# Tuning a minibinder against archease

The target is archease, a protein from the TACK group of archaea.

Target sequence: MGGFRFLEHLADAYIEAYGESYEECYENAGLAFFEVITDISLVEPREERIIEAEGEDLEALLYDWLEKLLIVVDLDGFLASKINVEYIRREDNMYRLKARILGEIYDPKKHISKNGVKAVTYHQMRVYRDEEGVKSRFILDL

Starting binder, 66 residues: RRFRDGFRRYRITQRYEDGAEVRLRARVSEDGRYFEAEIEGTGVSPAHLRRLAANLRAYFERRYRR

A model of the two together, with the target as the first chain:
């Protein structure tokens, strides 16, 4: 009774997020990160986390931003449903980001568990602007 | 002093409904061999701070140990 079959499984999550500004694009990238993990419509914006990120270029900044969201989850199970990226600035050859995220601690009686994120990857990560606005593409290792 | 500027830096503030606050500052070398963290809080128990510190340490060990 040997055999094999190809299983369709959730591979890594490949995401494109966008906005009219870099701040809005990174807000939406952060919301997509949490949507991979849970249904953010069930997350109440009751508590706050303040996050600062930096990077030598926009991709390095996006990586650092998303990794810090992963750390917030791993610290105590915090899930966000609202994200405000207050600014992205270039200072001393470094991009810097400051954000406030609102949400609450995961509660298995209230929230849906979709995926765990193992890591943010640089693979195929891009941030660019075109005629439609600012876009980002990234892969989360699940 | 470090051999190179190969540190990743983390600054996170957590604000709770009851007005409690935790401030976390950390840095880790890119090769994972060096890790420093400072976690301080207002209105949170020492046990709570220890749990956050342990979880942060576990994150860096998973992320940077291969």

Every structure here was computed, and every binding outcome is an inference from those structures, not a measurement.

## Trial 1: L52Y and Y59Q

Together, L52Y and Y59Q made the modelled interaction much weaker. Both sit in the binder's helix, where L52 had rested against target L75 and D76, while Y59 had hydrogen-bonded to target E67 and lain across L70, I71 and D74. Glutamine offers little to replace that ring, but the variant could not be placed reliably, and either mutation could be responsible.

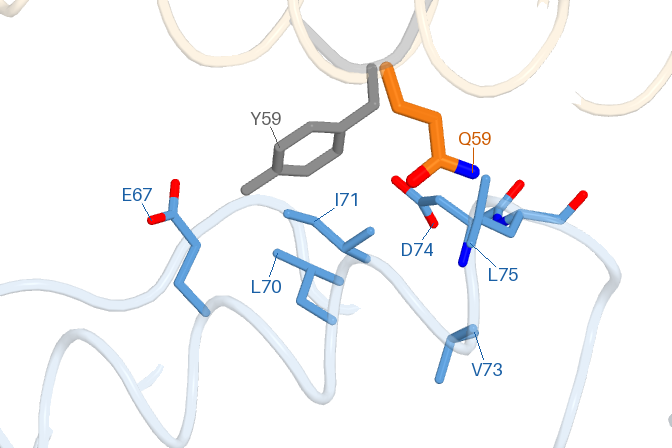
Y59Q overlaid on the earlier pose near target E67, L70, I71 and D74, with the old side chain gray, the new one orange and target residues blue. Only one of the repeated predictions is pictured each time, with dashes for its possible hydrogen bonds; a bond that most other predictions lack is treated as absent in the text.

## Trial 2: Q14M

With Q14M, in the binder's first strand, the modelled interaction got stronger. Glutamine had hydrogen-bonded to target R49 and D76. Methionine gave up those bonds but still leaned on R49, suggesting that a flexible, nonpolar side chain suits the hydrocarbon stem of that arginine. This became the baseline.

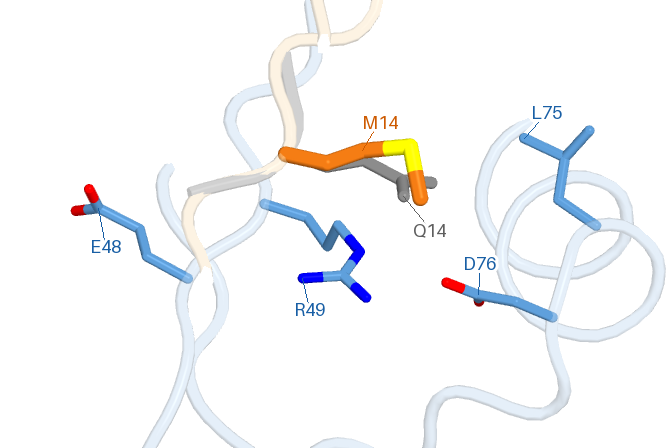
Q14M beside target R49 and D76.

## Trial 3: R9Q, Y10N and N55Y

The combination of R9Q, Y10N and N55Y was expected to bind far more weakly. On the binder's strand, R9's backbone had bonded to target K68, and Y10 had bonded to E67 while covering K68 and I71. The helix's N55 had hydrogen-bonded to the backbone of target L75. Losing the Y10 ring may have mattered, though no dependable pose emerged to check.

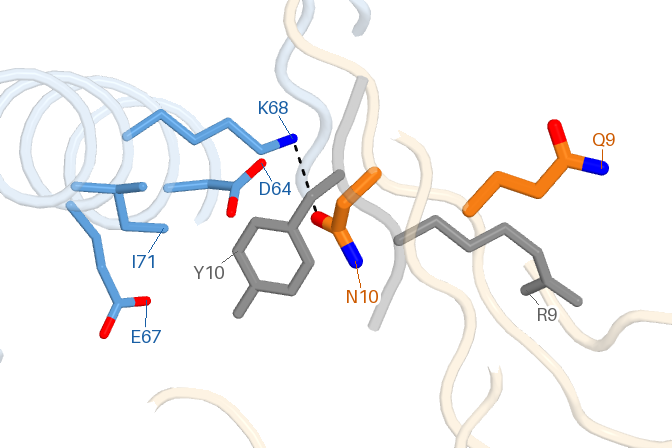
Y10N and R9Q near target E67, K68 and I71.

## Trial 4: R15Y, Y16L and G43I

R15Y, Y16L and G43I sharply weakened the modelled interaction. On the binder's strand, Y15 lost arginine's salt bridge to target E48 but kept the backbone pairing and touched I50. L16 still met target E47, and loop position 43 stayed off the interface. These modest shifts do not explain so large a drop.

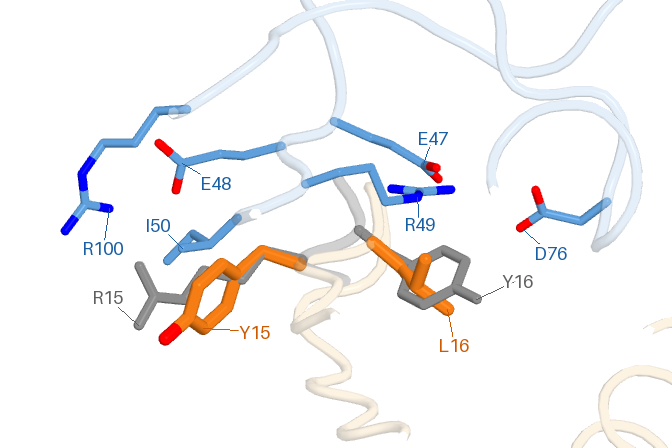
R15Y and Y16L alongside target E47, E48 and I50.

## Trial 5: R8L, R9H and L52V

Predicted binding held steady with R8L, R9H and L52V. Binder position 8 lost its salt bridge to target D64, H9 kept the backbone bond to K68, and the shorter V52 only grazed L75. Binder Y64 picked up a hydrogen bond to target E67, perhaps compensating. The baseline was retained.

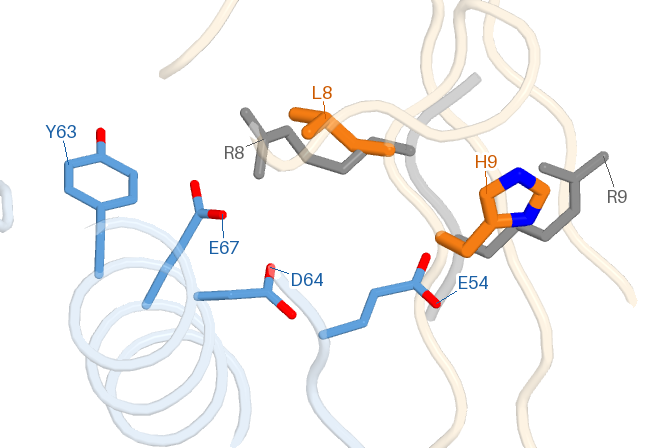
R8L and R9H near target Y63, D64 and E67.

## Trial 6: T13Q and N55L

T13Q with N55L gave a weaker predicted binder. Q13 preserved the strand's backbone pairing and side-chain contact with target I50. L55 still touched target L75 but, lacking an amide side chain, could not hydrogen-bond to its backbone. That loss is a plausible cause, although neither mutation was tried alone.

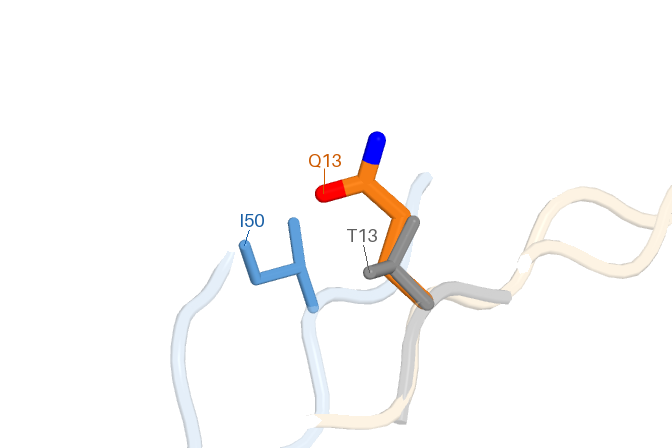
T13Q next to target I50.

## Trial 7: R1Y, R2L and I39L

The modelled interaction grew stronger with R1Y, R2L and I39L. None of the original residues had held steady contact with the target. Now, at the binder's N-terminus, L2 nestled against target A60, Y63 and Y122, and Y1 brushed E56, A60 and Y122. L39, in the third strand, remained clear. The added hydrophobic contact may explain the gain, and all three mutations entered the baseline.

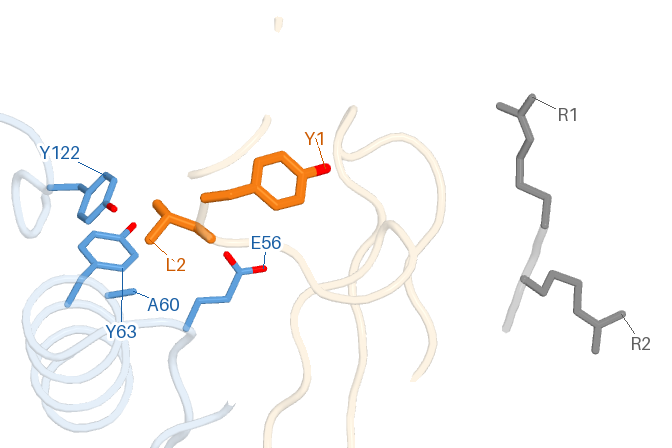
R2L and R1Y near target E56, A60, Y63 and Y122, with the old binder overlaid on the new pose.

## Trial 8: L2A, I12L and R62L

A variant carrying L2A, I12L and R62L was expected to be a weaker binder. The small A2 no longer reached target A60, Y63 or Y122, and the helix's L62 forfeited the salt bridge to target D74. On the strand, L12 kept target V72 and added R49. Either the lost packing or the lost charge pair could account for the decline.

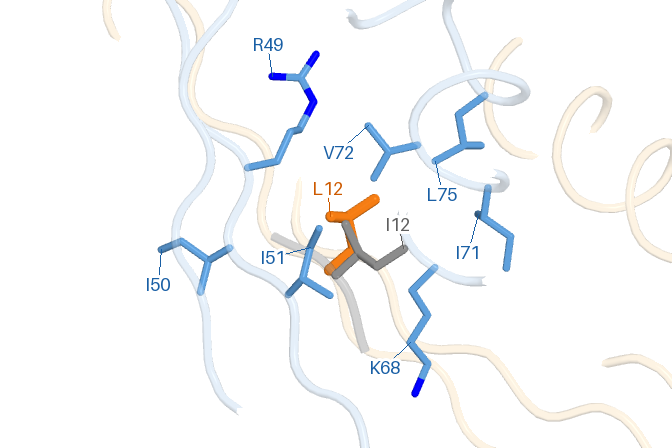
I12L among target R49, I71 and V72.

## Trial 9: L56Y

On its own, L56Y left the modelled interaction far weaker. The helix's leucine had sat against target L75, and tyrosine reached I71 as well. Meanwhile, binder Y10 and Y64 lost their contacts with target E67. A bulky polar ring probably fits this hydrophobic spot poorly and disturbs its neighbors.

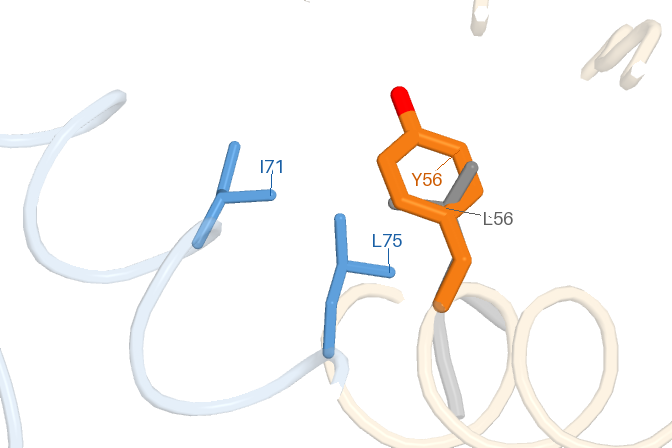
L56Y against target I71 and L75.

## Trial 10: R63Y

R63Y made no real difference to predicted binding. The new tyrosine in the binder's helix kept a hydrogen bond to the target's own Y63 and added packing against E67, L70 and A119. Binder Y64 lost its bond to target E67, possibly cancelling the benefit. The mutation was not kept.

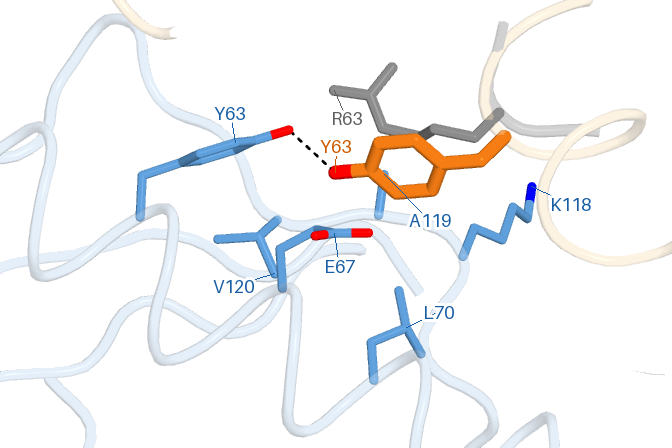
Binder mutation R63Y near target Y63, E67, L70 and A119.

## Trial 11: R15F and L24G

Pairing R15F with L24G strengthened the modelled interaction. F15 kept the backbone pairing with target E48 and the packing on E48 and I50, shedding both a salt bridge to E48 and a likely repulsion from target R100. G24, in the second strand, let go of target L75. The binder's N-terminus also shifted, with L2 leaving its patch and Y1 engaging target E54, G55 and D64.

Tyrosine at position 15 had belonged to a much weaker predicted binder in trial 4, so a ring there cannot simply take the credit. Both mutations joined the baseline.

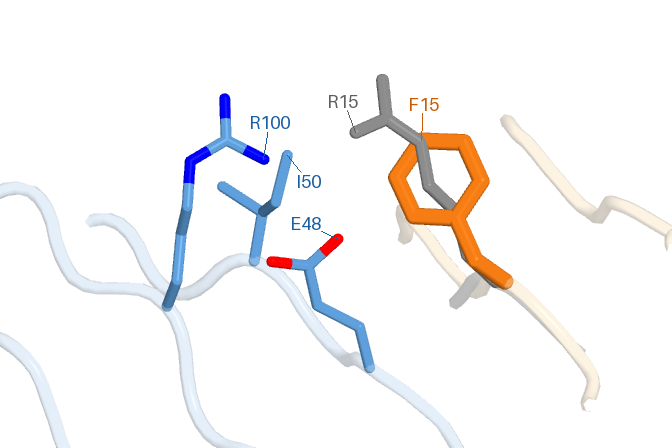
R15F near target E48, I50 and R100.

## Trial 12: Y10I

After Y10I, the modelled interaction was weaker. The strand's tyrosine had spanned target K68, I71 and L75, whereas isoleucine only skimmed K68 and I71. The binder's N-terminus also swung back, trading Y1's contacts for L2's. Hydrophobicity alone seems insufficient at position 10, where the ring's reach probably matters.

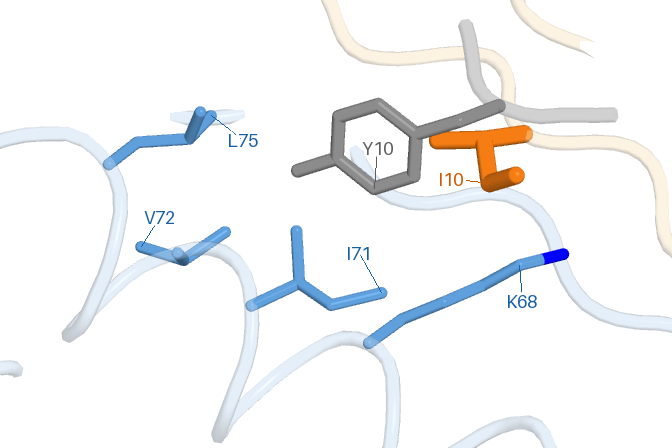
Y10I facing target K68, I71 and L75.

## Trial 13: R9E, E17Q and R63K

Predicted binding fell steeply with R9E, E17Q and R63K, and no trustworthy pose remained. Binder R9 had only grazed target K68, and R63 had hydrogen-bonded to target Y63. E17, in the loop after the first strand, had formed a salt bridge with target R46 and a backbone bond to E47. Neutral glutamine cannot make that salt bridge, which makes it a suspect.

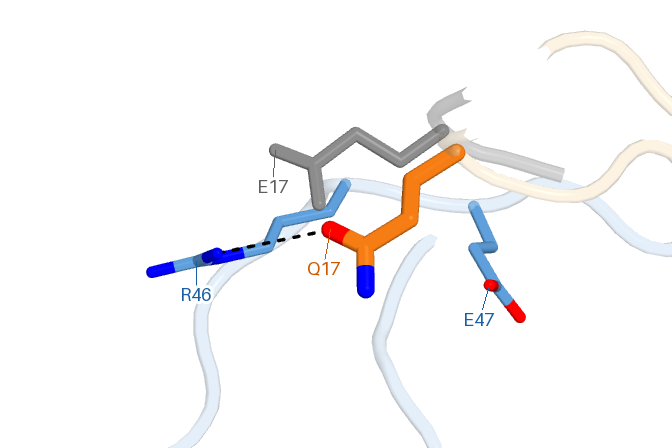
E17Q beside target R46 and E47.

## Trial 14: M14F, Y16F and E17P

M14F, Y16F and E17P produced a far weaker predicted binder. M14 had rested on target R49, Y16 on E47, and E17 on R46 and E47. Proline lacks both glutamate's charge and a backbone NH, so it may have undone this end of the strand. With the variant's placement uncertain, the phenylalanines cannot be judged separately.

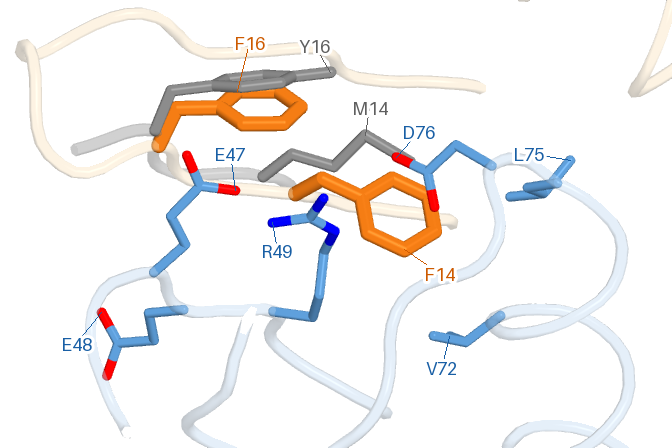
M14F and Y16F overlaid on the earlier pose near target E47, E48 and R49.

## Trial 15: E17N

E17N alone made the modelled interaction much weaker, leaving no reliable pose. Asparagine is shorter than glutamate and uncharged, so it cannot reproduce the salt bridge with target R46. Glutamine and proline also removed this charge in trials 13 and 14, which points to the pairing as an anchor.

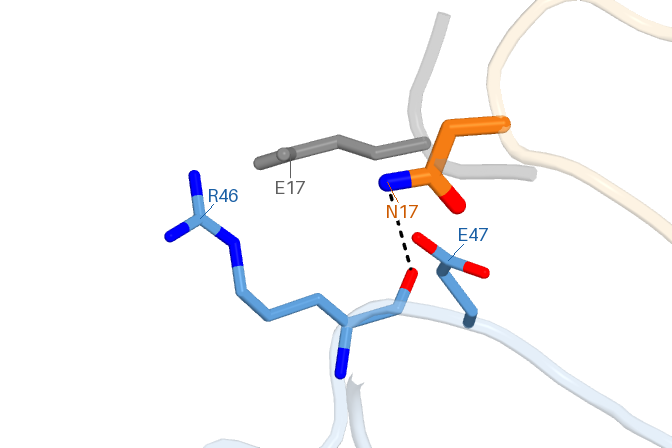
E17N next to target R46 and E47.

## Trial 16: Y59N and R63P

With Y59N and R63P, the design was expected to bind much more weakly, and its position became uncertain. Asparagine is too small to mimic Y59's coverage of target E67, L70, I71 and D74. Proline removes the side chain that bonded to target Y63 and may distort the binder's helix. Either could have done the damage.

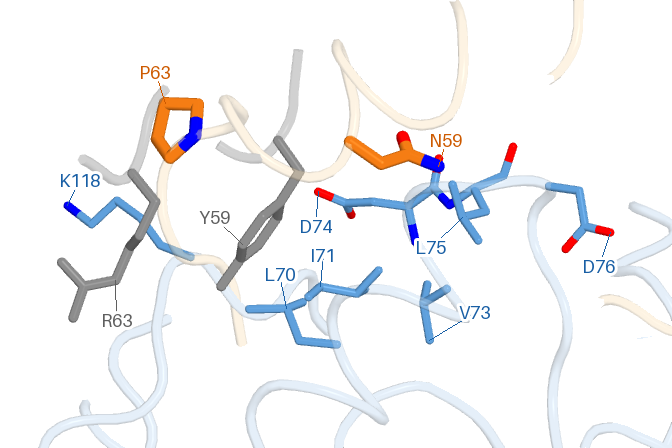
Y59N and R63P overlaid on the earlier pose near target L70, I71, D74 and K118.

## The final design

The best design came from trial 11 and carried R1Y, R2L, Q14M, R15F, L24G and I39L. Its interface was confidently modelled, and it was expected to be a much stronger binder than the start.

Final sequence: YLFRDGFRRYRITMFYEDGAEVRGRARVSEDGRYFEAELEGTGVSPAHLRRLAANLRAYFERRYRR

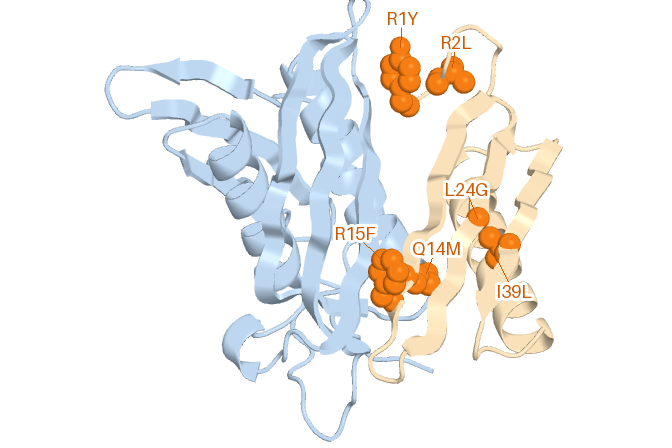
The final complex, with the target pale blue, the binder pale orange and mutated side chains as orange spheres.

## What archease wants from a binder

Along the target's strand, the predictions favor backbone pairing from binder positions 13 and 15 to target I50 and E48, methionine at 14 against target R49, and glutamate at 17 opposite target R46.

Over the target helix bearing I71 and L75, they favor tyrosine at binder position 10 and a compact leucine at 56. Evidence from combined mutations also supports keeping Y59's ring, N55's bond to the target backbone and R62's salt bridge to target D74. Tyrosine and leucine at the binder's N-terminus may help, though their contacts shifted between models.

The predictions argue against removing the charge at 17, shrinking the rings at 10 or 59, or crowding position 56. Extra contacts alone were no guide, as the tyrosines tried at binder positions 56 and 63 touched more of the target without improving predicted binding.